The target was the bacterial small ribosomal subunit protein bS20.

Target sequence: MANHASAIKRHKQSEKRRERNTSVKSTVRTAVKKVKDAVAAGKADEAKTSLSNAVSELGKAASKGVIHRNNASRKAARLSKLVNEKAK

Starting antibody Fv, with the heavy chain (HC) and light chain (LC) each numbered sequentially: VH: EVQLVESGGGLVRPGRSLRLSCTVSGFTFSDYEMSWVRQAPGKGLEWISFIETTALGGTKEYAASVKGRFTISRDDSKNIAYLQMNSLKTEDTAVYYCTRSNGDISLSFLADAMDVWGQGTTVTVSS VL: DIQMTQSPSSLSASVGDRVTITCRTSQDVSSYLAWYQQKPGKAPKLLIFDGDTLQTGVPSRFSGSGSGTVFTLTISSLQPEDFAAYYCQQEYDDIYTFGQGTRLEIK

The two are predicted to dock like this:
């Protein structure tokens, strides 16, 4: 009975963590998509503003452990390269 | 049409060196992070190294099993990734694959999965 | 390094069976887990990335689930071409560790 109750508790906590992590990932993906859309539309000022927000969201995700810090830094750098090379 | 072709494998004695090449075609090589993965006979996959794009500093990482002996590199002008293998040991005997990690800003941007693999080149380290 | 343990190490199954393979990680990898299929003498092929996202061209009978430290690959109805080795891989940190593999054999 104690092992059964502990298993139920761990399952519920795992589900909450998964839901939070999914929300954080969705927020990052949305921010990245805004950057990519602005670049594709040739809207340089919008792309730079959206880039700043996307980098911030990557940093927040790294602080929450959803993305490893080094991975977040590489992703931010790749997105910055896109904006700097393709936005006018 | 995306292709990775490894070459440079062969039979070498322990303590010797060998350089593997991975020639790429069908995509813009300079936009992608590249990895090497090996598989010893009858064993599982072992990731051994990656190299980031040159534009982002060409950062390299190595598995502990090869750190200090192997060096990954790339030449974007030739569309080739390299693995320099020094101080080879018998346990380095394996098929060596190069792989393309997703480093592009596509919709899969956050997942660094290895979406394209070469056919592999065989390295045998034996006395 | 993040350790990756697959279970079972091997199993036998029949065409049409449902099969589940589990990958356990020594620390939380968020959702950064991929699944690969490898047939004898061939290069591995990506099936699932980001825990549950199906790679383009992979049949829908393959699915992934889980997050954190426990992940599963499920094949809902085995086909003859599914008899292969399967590997999980974490891509959370900079050391892209593979699991030891699971060999799926025809019964």
């Amino acid at each position: 009975m104690a092992n059964h109750a502990s298993a139920i508790k761990r399952h519920k906590q795992s589900e909450k963590r998964r839901e939070r992590n999914t929300s954080v990932k969705s927020t990052v993906r949305t921010a990245v998509k805004k950057v990519k859309d602005a670049v594709a539309a040739g809207k340089a000022d919008e792309a730079k503003t959206s880039l700043s927000n996307a980098v911030s969201e990557l940093g927040k995700a790294a602080s929450k452990g959803v993305i490893h810090r080094n991975n977040a830094s590489r992703k931010a750098a790749r997105l910055s390269k896109l904006v700097n090379e393709k936005a006018k | 049409e995306v292709q990775l072709v490894e070459s440079g494998g062969g039979l070498v004695r322990p303590g010797r060196s060998l350089r593997l090449s991975c020639t790429v075609s069908g995509f813009t090589f300079s936009d992608y992070e590249m990895s090497w993965v090996r598989q010893a006979p009858g064993k599982g996959l072992e990731w051994i190294s990656f190299i980031e794009t040159t534009a982002l500093g060409g950062t390299k990482e190595y598995a502990a099993s090869v750190k200090g002996r192997f060096t990954i590199s790339r030449d974007d002008s030739k569309n080739i990734a390299y693995l320099q293998m020094n101080s080879l040991k018998t346990e380095d005997t394996a098929v060596y694959y190069c792989t393309r990690s997703n480093g592009d800003i596509s919709l899969s941007f956050l997942a660094d999965a290895m979406d394209v693999w070469g056919q592999g080149t065989t390295v045998t380290v034996s006395s | 390094d993040i350790q990756m343990t697959q279970s079972p190490s091997s199993l036998s199954a029949s065409v049409g069976d449902r099969v589940t393979i589990t990958c356990r990680t020594s620390q939380d990898v968020s959702s950064y887990l991929a699944w690969y299929q490898q047939k004898p003498g061939k290069a591995p092929k990506l099936l699932i990335f980001d825990g549950d996202t199906l790679q383009t061209g992979v049949p829908s009978r393959f699915s992934g689930s889980g997050s954190g430290t426990v992940f599963t690959l499920t094949i809902s109805s085995l086909q003859p071409e599914d008899f292969a080795a399967y590997y999980c891989q974490q891509e959370y940190d900079d050391i892209y560790t593979f699991g030891q593999g699971t060999r799926l054999e025809i019964k």

No experimental data underlie the structures or binding outcomes described here; all are predictions.

## Variant 1: HC L56->A and I105->L

HC L56->A in CDR-H2, together with HC I105->L in CDR-H3, was predicted to be roughly binding-neutral. Neither this variant nor the starting design settled into a reliable pose, so no contacts could be compared. The starting design remained the reference, the best design so far.

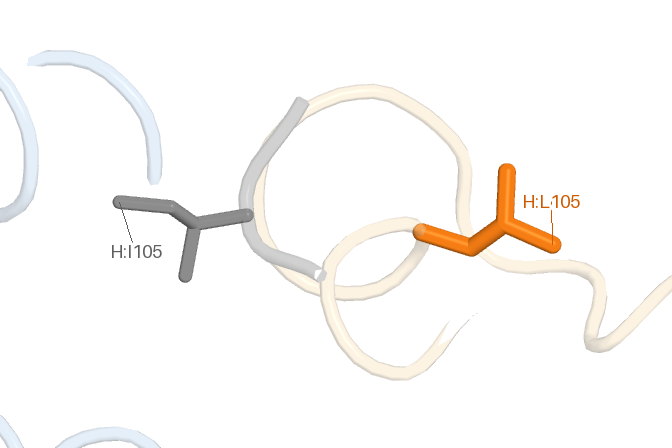
HC I105->L, with the old binder overlaid on the new pose (old side chain gray, new orange; target residues, blue elsewhere, are too distant to draw). Here and below, any dashes link polar atoms that lie close in one sampled model; the description keeps to bonds found in a majority of the models.

## Variant 2: HC F109->A

The HC F109->A variant was judged an approximately equivalent binder in the predictions. Removing this aromatic ring from CDR-H3 left the pose unresolved, and the mutation was not retained.

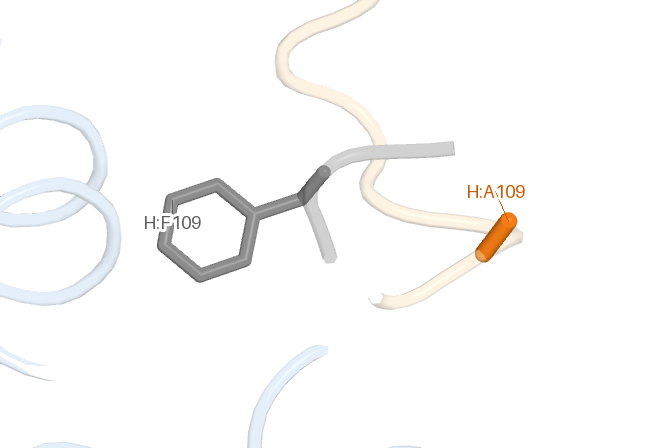
HC F109->A, with the old binder overlaid on the new pose and no target residue within drawing range.

## Variant 3: HC D112->G

With HC D112->G in CDR-H3, the antibody was expected to bind less strongly, and the reference stood. No dependable pose was available to explain this, although losing a carboxylate was plausibly costly against a target so rich in lysine and arginine.

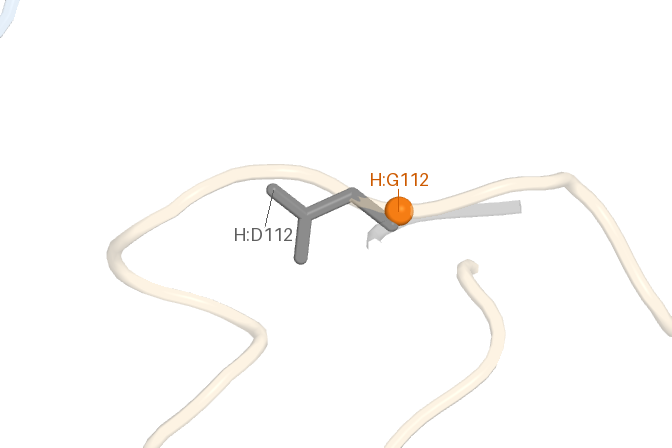
HC D112->G, with the old binder overlaid on the new pose and no target residue near enough to show.

## Variant 4: LC Y32->F and D94->T

LC Y32->F in CDR-L1 and LC D94->T in CDR-L3 together made little difference to predicted binding. The pair removed a phenolic hydroxyl and a negative charge, but the binding mode stayed uncertain. Neither was kept.

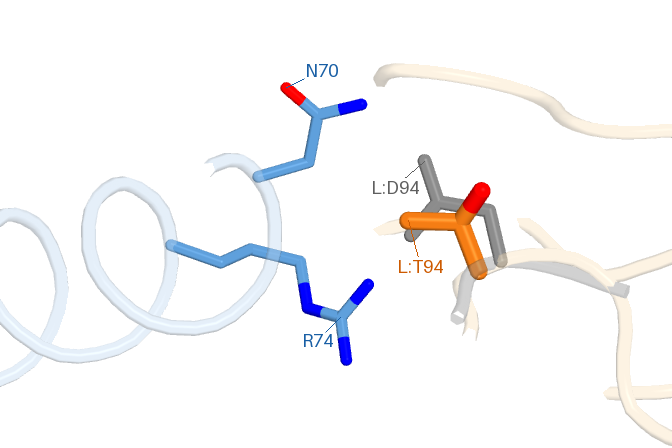
LC D94->T, shown with target N70 and R74.

## Variant 5: HC E52->K and LC S30->N

For the variant carrying HC E52->K in CDR-H2 and LC S30->N in CDR-L1, the computed verdict was an impaired binder. The charge reversal may have been unsuited to a basic target, but with two mutations and no settled pose the cause could not be assigned. Both were discarded.

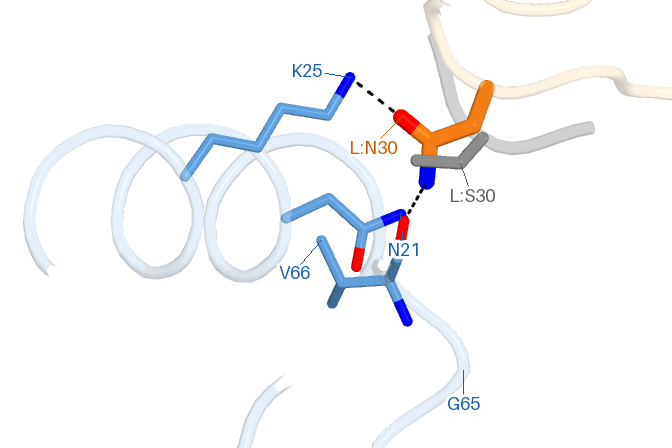
LC S30->N, shown with target N21, K25, G65 and V66.

## Variant 6: HC L56->A and LC Y32->F

When HC L56->A was combined with LC Y32->F, the antibody was predicted to bind more strongly, and a well-defined pose emerged. LC F32 packed against target K25 and I67, while HC A56 only grazed target A77. A ring without a hydroxyl may have suited the nonpolar isoleucine and the aliphatic stem of the lysine. Each mutation had already appeared in a neutral pair, however, so neither could be credited alone. This variant became the reference.

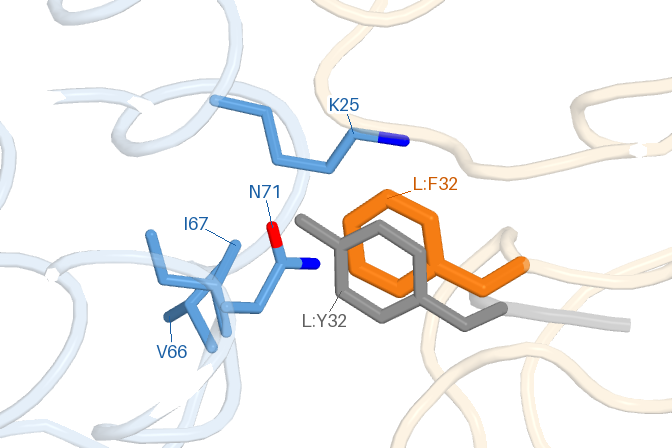
LC Y32->F, shown with target K25, V66, I67 and N71.

## Variant 7: HC E52->Q and LC D50->Y

HC E52->Q with LC D50->Y in CDR-L2 was a large predicted loss for binding. In the reference, HC E52 packed against target R74 and formed a salt bridge with it, while LC D50 paired with target K25 and R29. With both acids neutralized, the pose was no longer reliable. These charge pairs had probably anchored the antibody on separate helices, though their individual contributions were unresolved. The reference was unchanged.

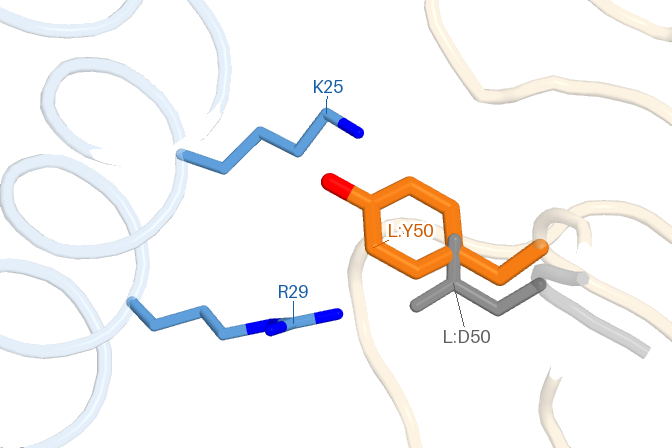
LC D50->Y, shown with target K25 and R29.

## Variant 8: HC I105->L and LC S31->F

The variant bearing HC I105->L and LC S31->F in CDR-L1 was predicted to be an improved binder. HC I105 had made no persistent contact, whereas the leucine packed against target K36 and L82, with a backbone hydrogen bond to K36. LC F31 exchanged the serine's hydrogen bond to target K25 for packing on that residue. LC D50 also gained packing on target K25, and LC Y92 on target G65. Broader nonpolar contact was the likely benefit, and both mutations were carried into the new reference.

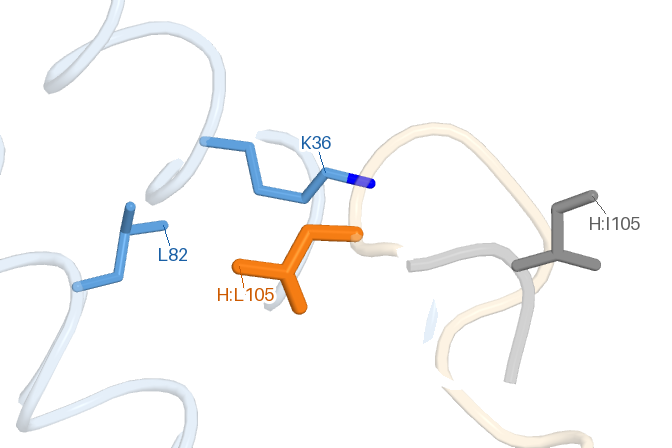
HC I105->L, with the old binder overlaid on the new pose, shown with target K36 and L82.

## Variant 9: LC D94->T

Carrying LC D94->T alone, the antibody was expected to bind far less strongly. The aspartate had formed a salt bridge with target R74 and a hydrogen bond with target N70; threonine preserved only the packing on N70. The same mutation had been part of a neutral pair in variant 4, perhaps because there was then no stable pose to disrupt. The aspartate was retained.

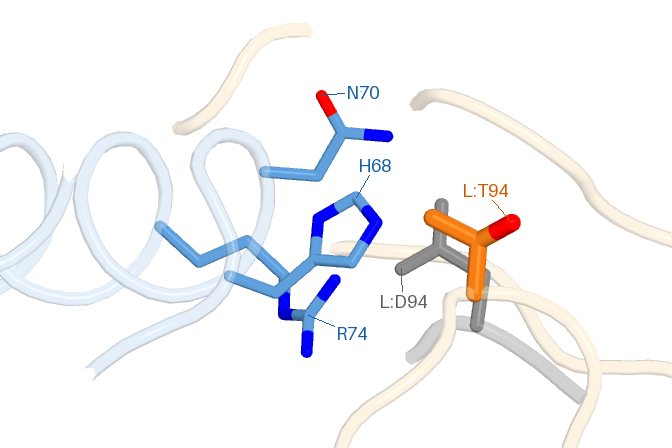
LC D94->T, shown with target H68, N70 and R74.

## Variant 10: HC L107->R and LC S30->N

HC L107->R in CDR-H3 with LC S30->N amounted to a large loss in predicted binding. Leucine and arginine alike only brushed target K36. LC N30 still packed on target V66, but traded the serine's hydrogen bond to the V66 backbone for bonds to target N21 and the G65 backbone. LC D50 lost its packing on target K25. An added positive charge near a lysine may have been unfavorable, but LC S30->N had also featured in the weaker variant 5. Neither mutation was adopted.

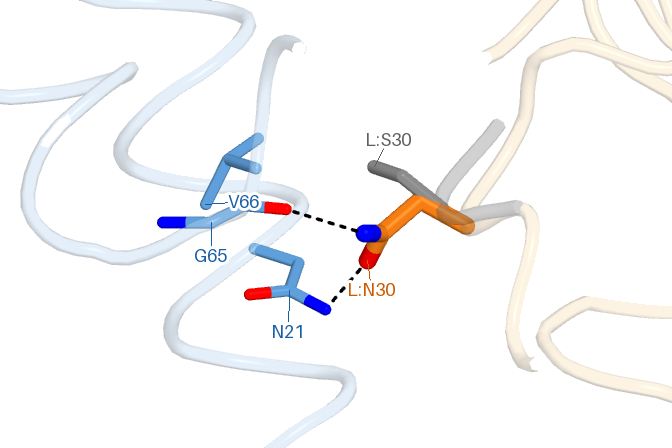
LC S30->N, shown with target N21, G65 and V66.

## Variant 11: HC A56->P and L110->F

The predictions rated the variant with HC A56->P and HC L110->F in CDR-H3 a broadly equivalent binder. Proline gave up the alanine's marginal contacts with target R74 and A77, while the larger HC F110 kept the packing on target K25 and V28 and also reached I67. At target K81, a backbone hydrogen bond from HC S30 appeared and packing by HC A55 disappeared. Gains and losses apparently balanced, and the reference stood.

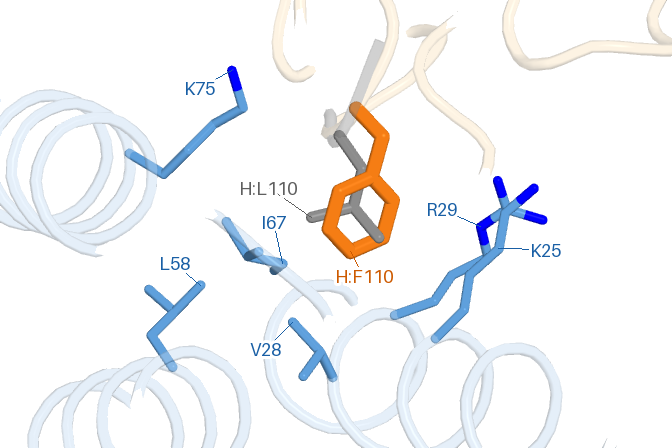
HC L110->F, shown with target K25, V28, R29, L58, I67 and K75.

## Variant 12: LC S30->T and F32->Y

With LC S30->T and the reversion LC F32->Y, the antibody was modelled as binding less strongly. Threonine preserved the serine's contacts with target V66 and added packing on target N21, and tyrosine packed on target I67 as phenylalanine had. The contacts therefore did not explain the decline, although a hydroxyl beside the isoleucine would be consistent with variant 6. Both mutations were dropped.

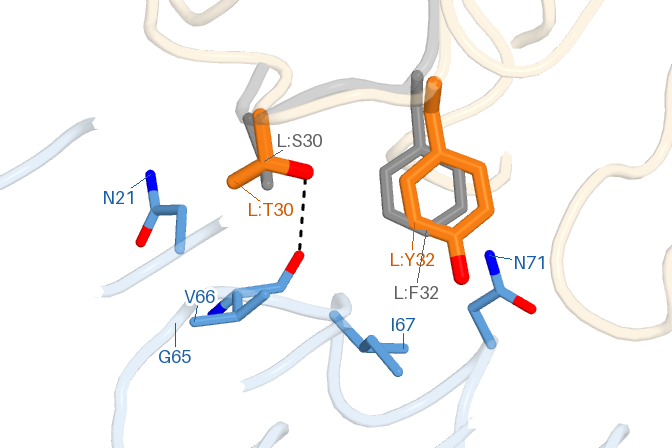
LC S30->T and F32->Y, shown with target N21, G65, V66, I67 and N71.

## Variant 13: LC Y92->N

LC Y92->N in CDR-L3 was a large computed loss for binding. The tyrosine had lain along a target loop, packing on G65, I67 and H68 and hydrogen bonding to the G65 backbone. Asparagine instead formed hydrogen bonds with the target's H68 backbone and N71. HC L110 and HC A111 gained backbone hydrogen bonds to target K75 and R78, respectively, but HC E52 lost its salt bridge to target R74 and LC D50 its packing on target K25. The new polar contacts seemingly could not compensate for the missing ring and charge pair, so the tyrosine stayed.

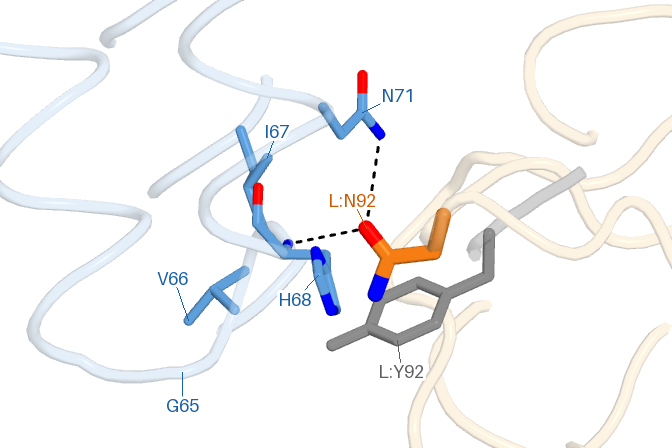
LC Y92->N, shown with target G65, V66, I67, H68 and N71.

## Variant 14: LC F32->V

The LC F32->V variant was predicted to be a severely impaired binder. Valine lost the packing on target I67 and made only glancing contact with target V66 and N71. The pose shifted, with LC D93 losing its packing on target H68 and HC L110 gaining a backbone hydrogen bond to target K75. Since both aromatic residues had reached the isoleucine, the position appeared to need a ring's size as well as hydrophobicity. Phenylalanine was kept.

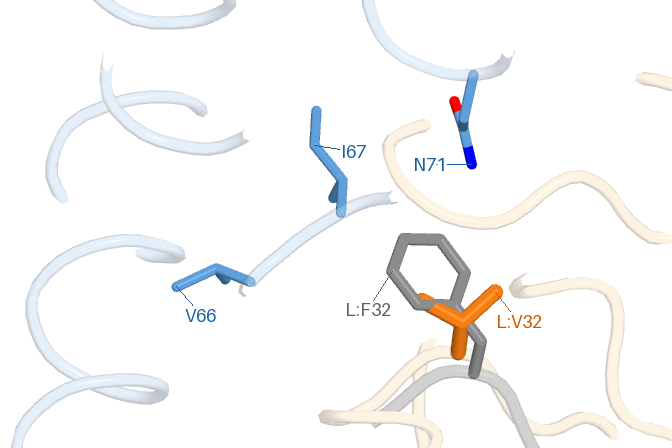
LC F32->V, shown with target V66, I67 and N71.

## Variant 15: HC A111->S and LC D93->S

Given HC A111->S in CDR-H3 and LC D93->S in CDR-L3, the antibody was expected to bind more strongly. HC position 111 had no lasting target contact before or after, and LC S93 only skimmed target H68, on which the aspartate had packed. HC S30 gained a backbone hydrogen bond to target K81, but LC D94 lost its contacts with target N70, and LC Y96 its hydrogen bond to target R74. These changes offered no clear explanation for the gain. The variant became the reference.

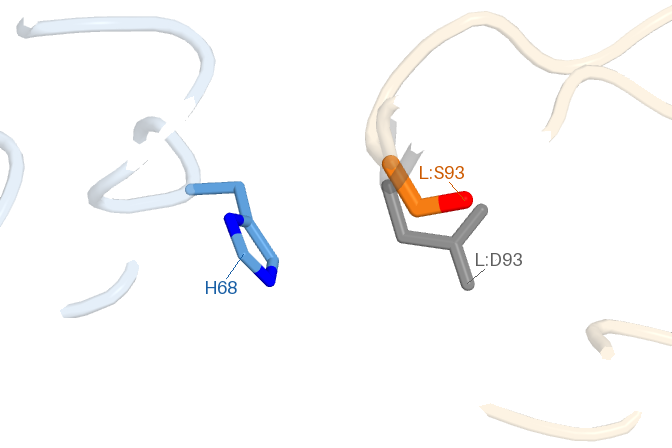
LC D93->S, shown with target H68.

## Variant 16: HC T53->I

HC T53->I in CDR-H2 was a predicted gain for binding. Threonine had made no sustained contact, whereas isoleucine packed against target R78, presumably using its nonpolar surface to cover the arginine's stem. HC L105 also packed on that arginine, HC G103 formed a backbone hydrogen bond to it, and HC S106 packed on target L82. This apparently outweighed the loss of the HC S30 hydrogen bond and HC D31 salt bridge to target K81, and of HC F109 packing on target V32. The mutation was retained.

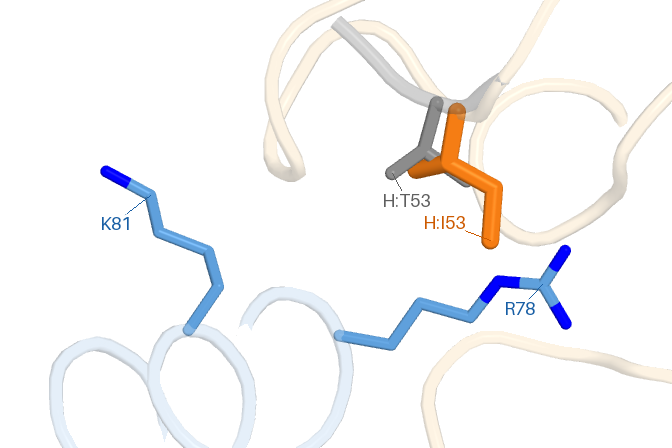
HC T53->I, shown with target R78 and K81.

## The resulting design

Variant 16 was the best design overall, with a confidently modelled interface and far better predicted binding than the start. It carried HC T53->I, L56->A, I105->L and A111->S, and LC S31->F, Y32->F and D93->S.

Final sequence: VH: EVQLVESGGGLVRPGRSLRLSCTVSGFTFSDYEMSWVRQAPGKGLEWISFIEITAAGGTKEYAASVKGRFTISRDDSKNIAYLQMNSLKTEDTAVYYCTRSNGDLSLSFLSDAMDVWGQGTTVTVSS VL: DIQMTQSPSSLSASVGDRVTITCRTSQDVSFFLAWYQQKPGKAPKLLIFDGDTLQTGVPSRFSGSGSGTVFTLTISSLQPEDFAAYYCQQEYSDIYTFGQGTRLEIK

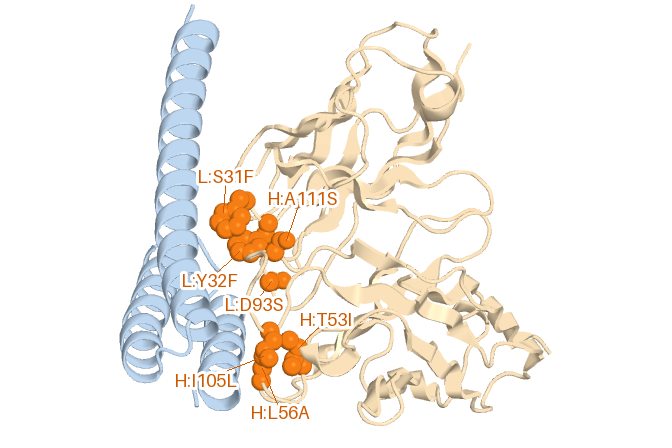
The final complex, with the target pale blue, the binder pale orange and side chains that differ from the start as orange spheres.

The predictions favored acidic side chains facing the target's basic helices. HC E33, E52 and D112 converged on target R74 and R78, with HC D112 also reaching K75. LC D94 paired with target R74, LC D50 with target K25, and LC D28 with target R17. Around these charges they favored aliphatic packing: HC I53 and L105 against target R78, and HC L107 and L110 across the target patch of V28, V32, K75 and L79.

At the target's G65 to H68 loop, the predictions favored aromatic rings at LC 31, 32 and 92, with serine at LC 30 bonding to the backbone. They disfavored shrinking LC F32 or Y92 and neutralizing salt-bridging acids such as LC D94. On the weaker evidence of paired mutations, they also argued against adding positive charge or enlarging LC S30.